The target is S-adenosylmethionine decarboxylase proenzyme from Eubacteriales.

Target sequence: MKYSGYHLVIDLFGCNFDQLENTEYIIEMLKKLARALDTKIVAKAFHKFHPQGFSGALIISESHITIHTWPEDAYIGIDIFTCSKCFDPRKIVAYLKENLIFKKVEIKEILRGKID

Starting antibody Fv, with its heavy chain (HC) and light chain (LC) each numbered sequentially: VH: QVQLVESGGGVVQPGRSLRLSCAASGFTISDGGIHWVRQAPGKGLEWVAVMYIKQNYTDYVDSVKGRFTISRDNSKNTLYLQMNRLRAEDTAVYYCARETLVEEPLPDYTTYQPEIVWGQGTTVTVSS VL: DIQMTQSPSSLSASVGDRVTITCRASQGIRDVLGWYQQKPGKAPKRLIYAADKLESGVPSRFSGSGSGTEFTLTISSVQPEDFVTYYCLQDMYIRWTFGGGTKVEIK

Every structure and binding outcome here comes from a computed prediction, and none has been measured.

The first mutant combines HC T111M/Q113D in CDR-H3 with LC I94W in CDR-L3. Relative to the parent, meaning the best design so far, the predicted interaction is much weaker. In the parent, HC T111 hydrogen-bonds to the backbone of target V105, HC Q113 rests against target K104, and LC I94 touches target N16 and I101. The mutant cannot be placed reliably on the target. The larger methionine and tryptophan may crowd these sites, but no single mutation can be blamed.

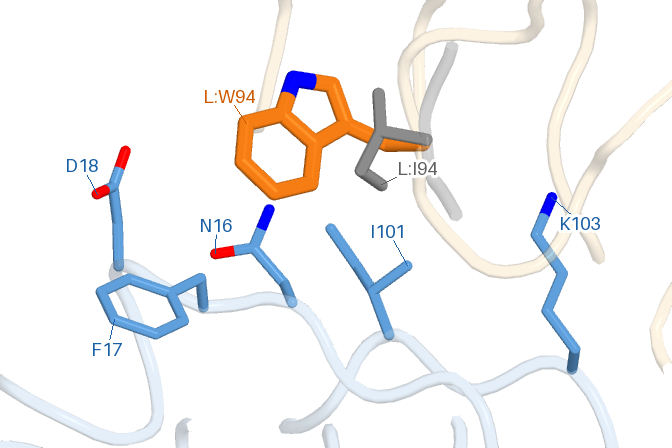
LC I94W near target N16, I101 and K103, with the old side chain in gray, the new one in orange and target residues in blue. In every panel, a dashed line is a polar contact in that particular model; the description keeps to bonds found in a majority of the models.

Once HC Y112T is introduced in CDR-H3, the antibody is predicted to become a much weaker binder. The tyrosine lies against target V93, V105 and I107, while its backbone pairs with that of V105. With threonine, no dependable binding pose emerges. Threonine has the same backbone groups, so the likely problem is a side chain too short to cover this hydrophobic patch.

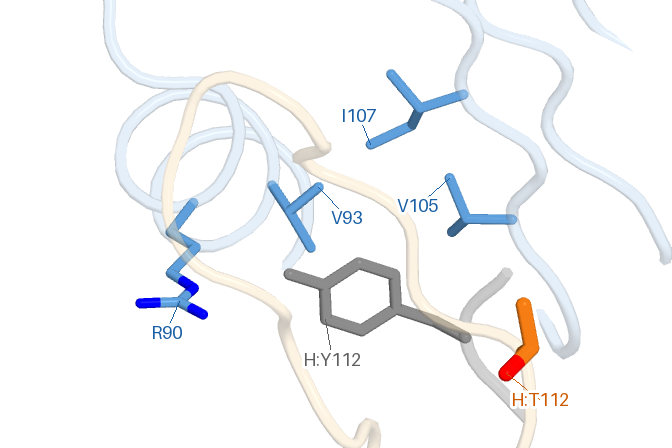
HC Y112T, overlaid on the parent's pose, with target R90, V93, V105 and I107.

With the parent as the baseline, HC Y52Q/L101E/Y112H plus LC D91E lowers predicted affinity. HC E101 gains a salt bridge to target K97 but gives up the leucine's contacts with target F102 and K103. HC Q52, in CDR-H2, loses the hydrogen bond to target K103, and HC H112 finds no lasting partner. LC E91 keeps its backbone bond to target K103. The antibody also shifts, bringing HC Y57 to target D18 while CDR-H3 lets go of target R90, E106 and K108. The new polar contacts apparently cannot repay these losses.

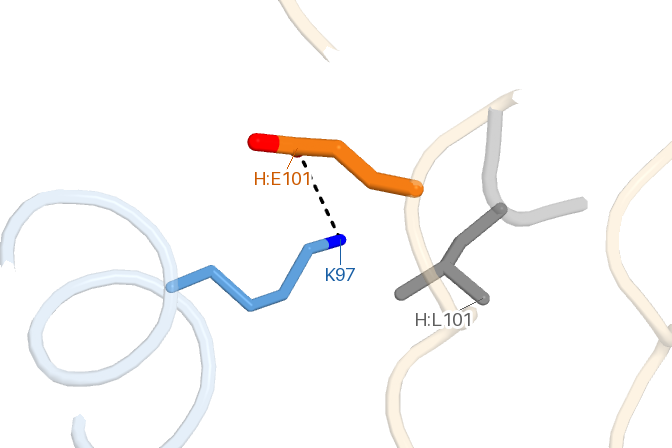
HC L101E beside target K97, with the parent overlaid on the mutant's pose.

Compared with the parent, HC L101W/T111S with LC D31Y makes the modelled interaction far weaker. These mutations replace the leucine lying against target K97, F102 and K103, the threonine bonded to target V105, and a CDR-L1 aspartate that forms a salt bridge with target K104. Tyrosine cannot supply that charge, but the mutant's placement is too uncertain to show which change matters.

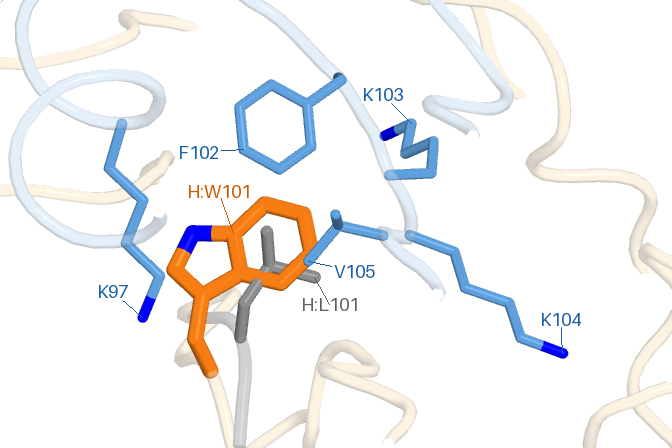
HC L101W with target K97, F102, K103, K104 and V105.

With HC Y109V/T110Y/Y112H in CDR-H3, the antibody is expected to bind more weakly. HC Y110 keeps its backbone bond to target I107 and adds contact with target P89. However, HC V109 touches target E106 without reaching K108 as the tyrosine does, and HC H112 holds target V93 and V105 but loses I107. HC K54 also leaves target E98. Shrinking the two existing tyrosines plausibly costs more than the new one provides.

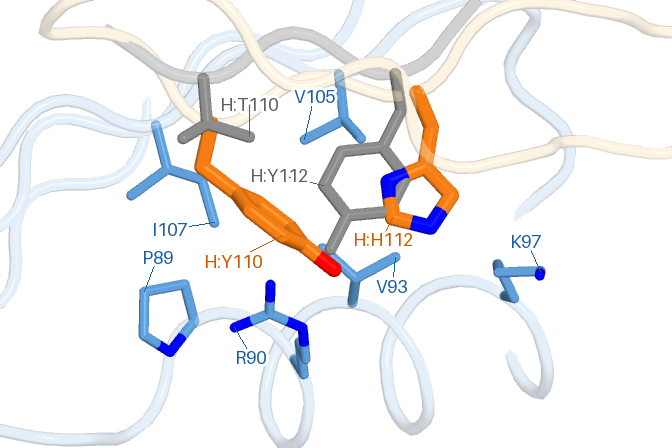
HC Y112H and HC T110Y among target P89, R90, V93, V105 and I107.

Against the same parent, LC V32F in CDR-L1 raises predicted affinity. The valine has no consistent contact with the target, whereas phenylalanine reaches target F13, K103 and K104. The ring probably fills unused space against the target's aromatic ring and the hydrocarbon stems of its lysines, outweighing the loosened contact between LC M92 and target G14. This mutant becomes the parent.

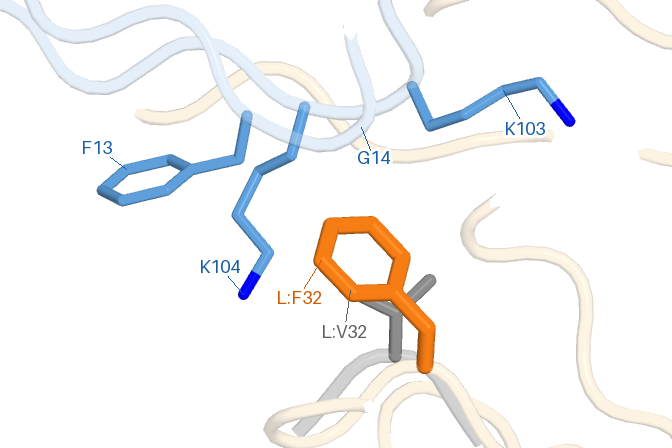
LC V32F with target F13, G14, K103 and K104.

Relative to this new parent, HC Q55R/Q113N with LC D31Y greatly weakens the computed interaction. In the parent, HC Q55 in CDR-H2 hydrogen-bonds to the backbone of target K97 and L100, while HC Q113 and LC D31 both engage target K104. The mutant has no trustworthy pose to inspect. Adding a positive charge and removing a negative one may suit this lysine-rich surface poorly, though the effects cannot be separated.

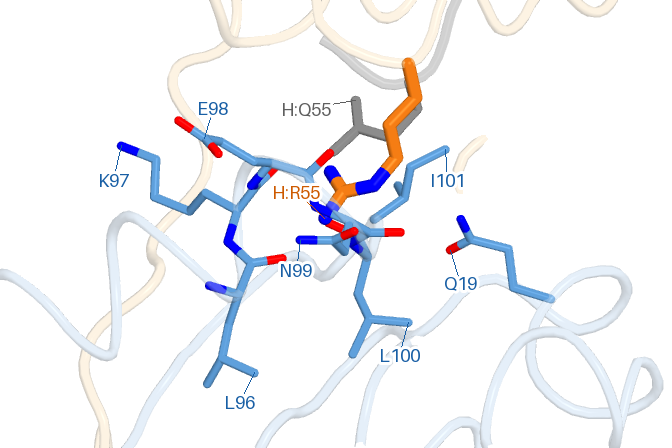
HC Q55R, overlaid on the parent's pose, near target K97, E98, L100 and I101.

Once LC F32Y is introduced, the antibody becomes a far weaker binder in the prediction. The phenylalanine nestles against target F13, K103 and K104, and adding just a hydroxyl leaves the complex without a convincing arrangement. The site may lack room for that oxygen, or may bury it without a hydrogen-bonding partner. The phenylalanine stays.

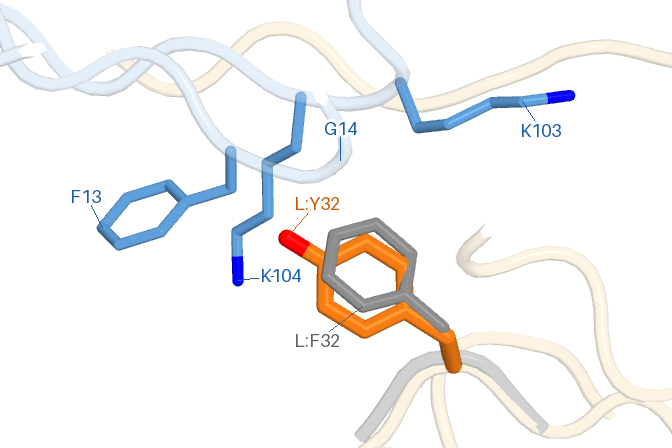
LC F32Y with target F13, G14, K103 and K104.

Taking the parent as the baseline, HC E99I/E103W/Y109H in CDR-H3 sharply lowers expected affinity. HC E99 forms a salt bridge with target K103, and HC E103 does so with target R90. The replacement isoleucine makes no stable contact, and the tryptophan only leans on the arginine. HC H109 keeps target K108 but loses E106, while HC Y52 loses its bond to target K103 and HC Y112 slips off target I107. Lost charge pairing is a likely contributor.

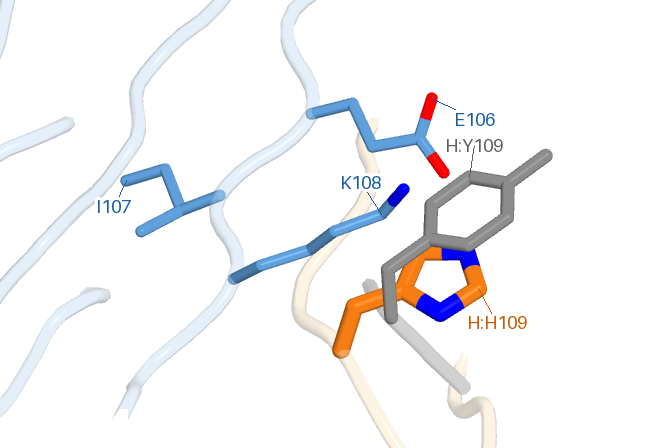
HC Y109H beside target E106, I107 and K108.

Relative to the parent, HC L101W/P114L with LC M92Y makes the predicted interaction stronger. HC W101 covers target K97, F102 and K103, as the leucine does. HC P114 only grazes target K103, but HC L114 packs against it and forms a backbone-to-backbone hydrogen bond, perhaps because removing proline frees the backbone and provides an amide hydrogen.

In CDR-L3, LC Y92 turns the methionine's glancing contacts into packing against target F13, G14 and A74, with hydrogen bonds to the backbone of target D73 and A74. Together these gains seem to outweigh the lost salt bridges from HC D31 to target K97 and from LC D31 to target K104. All three mutations carry forward, including HC L101W, which fares badly in different company in the fourth mutant.

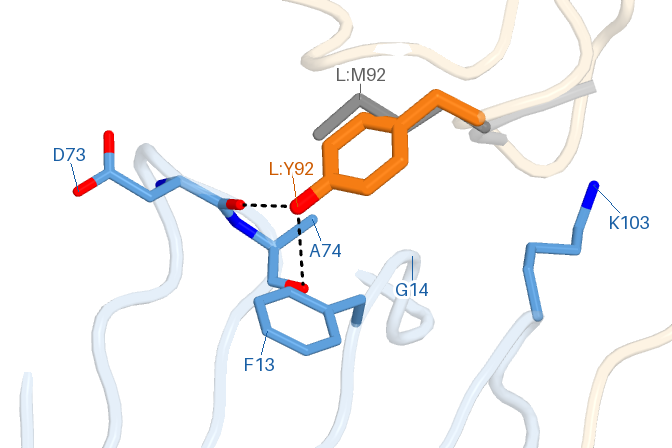
LC M92Y with target F13, G14, D73, A74 and K103.

With HC Q113Y added, the antibody is predicted to bind neither more tightly nor more weakly. Glutamine and tyrosine both lie against target K104, so the ring finds no new partner. Nearby, HC E99 loses packing against target K103, and HC Y112 against target K97, at little apparent net cost. The parent is kept.

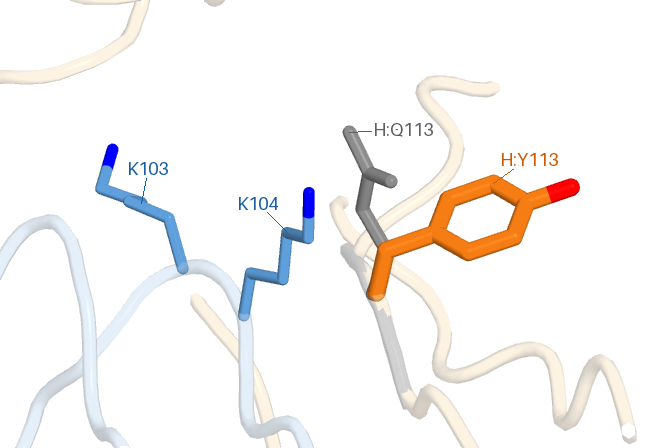
HC Q113Y beside target K103 and K104.

Set against the parent, LC Y93D/I94L/W96Y in CDR-L3 greatly lowers computed affinity. LC D93 loses the backbone hydrogen bond to target K103, LC L94 trades target N16 for I101, and LC position 96 only brushes target K103 with either ring. Elsewhere the changes are mixed: HC K54 gains a salt bridge to target E98, for example, while HC Y57 leaves target N16. These contacts do not readily explain so large a drop.

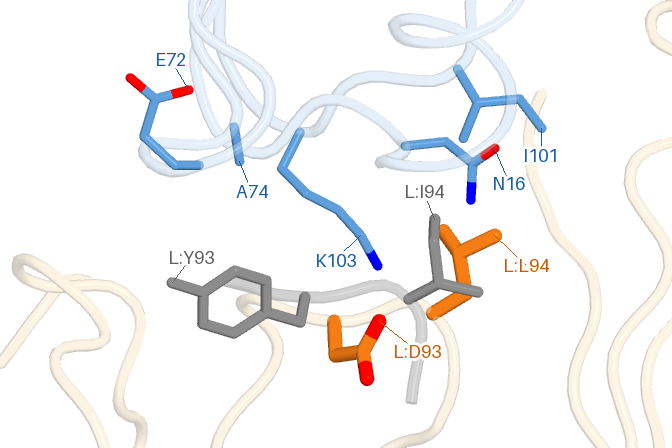
LC I94L and LC Y93D with target N16, E72, A74, I101 and K103.

Compared with the parent, HC T111S alone leaves the modelled interaction about as strong. The threonine now sits against target K104, while serine only skims target K104, V105 and E106. Threonine's methyl group therefore seems to contribute little, and the parent stays as it is.

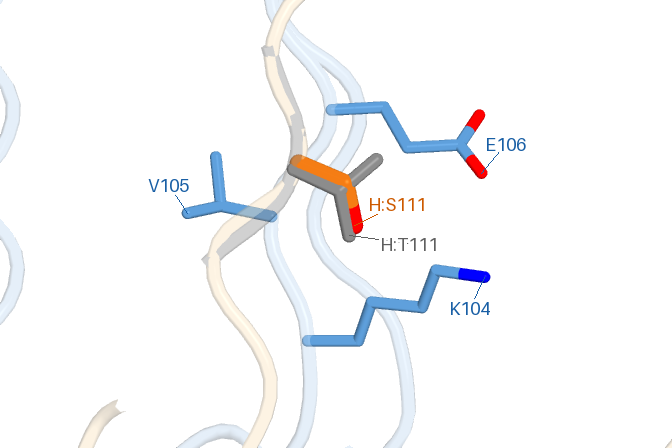
HC T111S alongside target K104, V105 and E106.

Once HC Y52S/T100Q/T111S/Q113Y is introduced, the antibody is predicted to become a tighter binder. HC S52 still touches target I101, HC Y113 still meets target K104, HC S111 again makes lighter contact than threonine, and HC position 100 has no persistent partner before or after. HC Q55 gains a hydrogen bond to the backbone of target E98, but CDR-L3 loses contacts with target K103 and N16. The contacts offer no clear explanation. Since HC T111S and HC Q113Y are each neutral alone, the benefit may lie in the other mutations or in the combination. All four carry forward.

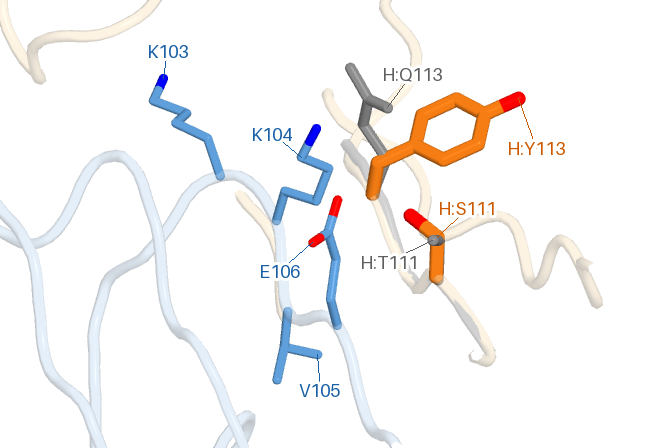
HC T111S and HC Q113Y with target K103, K104, V105 and E106.

With that parent as the baseline, HC K54A/W101L/S111T plus LC Y92M lowers predicted affinity. HC A54 and HC L101 keep their predecessors' partners, and HC T111 gains packing against target K104 and E106. LC M92, however, gives up the tyrosine's packing and hydrogen bonds around target F13, G14, D73 and A74. HC Y57 also loses packing against target N16 and D18, although LC D31 regains its salt bridge. Removing the light-chain tyrosine is a plausible cause, but it is not tested alone, and none of these mutations is kept.

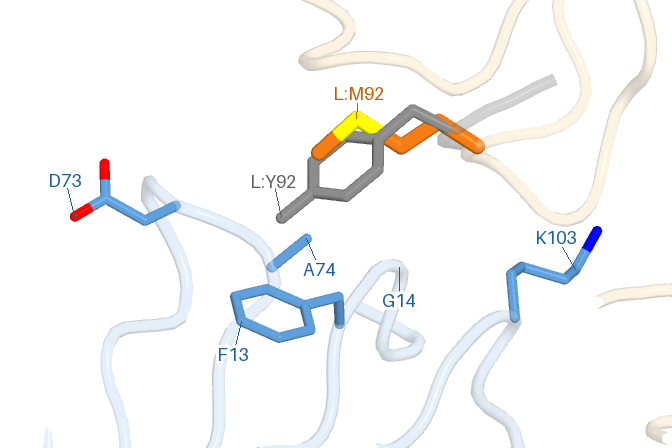
LC Y92M with target F13, G14, D73, A74 and K103.

The best design overall carries HC Y52S/T100Q/L101W/T111S/Q113Y/P114L and LC V32F/M92Y. It is predicted to bind far better than the starting antibody, with a confidently modelled interface.

Final sequence: VH: QVQLVESGGGVVQPGRSLRLSCAASGFTISDGGIHWVRQAPGKGLEWVAVMSIKQNYTDYVDSVKGRFTISRDNSKNTLYLQMNRLRAEDTAVYYCAREQWVEEPLPDYTSYYLEIVWGQGTTVTVSS VL: DIQMTQSPSSLSASVGDRVTITCRASQGIRDFLGWYQQKPGKAPKRLIYAADKLESGVPSRFSGSGSGTEFTLTISSVQPEDFVTYYCLQDYYIRWTFGGGTKVEIK

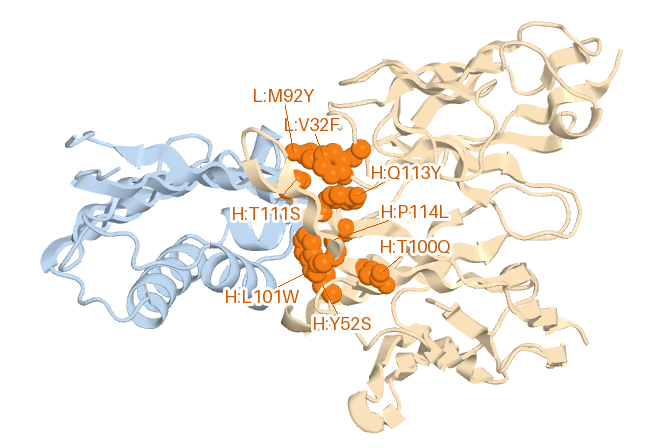
The whole final complex, with the target in pale blue, the antibody in pale orange and side chains that differ from the start as orange spheres.

The predictions favor a binder that follows the target strand from K103 to K108, pairing backbone with backbone through HC T110, HC Y112 and HC L114. Large side chains cover the neighboring surface: tyrosine at HC 112 over target V93 and V105, tyrosine at HC 109 over target E106 and K108, and a hydrophobic residue such as tryptophan at HC 101. Around target F13, they favor phenylalanine at LC 32, the clearest individual gain, and probably tyrosine at LC 92, which can both pack and hydrogen-bond. The best design also keeps a negative charge at HC 99 for target K103, glutamine at HC 55 for the backbone around target K97, and tyrosine at HC 57 beside target N16 and D18.

There is some freedom at HC 111, which accepts threonine or serine, and at HC 113, which accepts glutamine or tyrosine. The predictions argue most directly against tyrosine at LC 32 and against shrinking HC Y112 to threonine. With less certainty, because the mutations come in groups, they also disfavor removing the CDR-H3 glutamates that face target K103 and R90, placing tyrosine at LC 31, and changing LC 93, 94 and 96 together.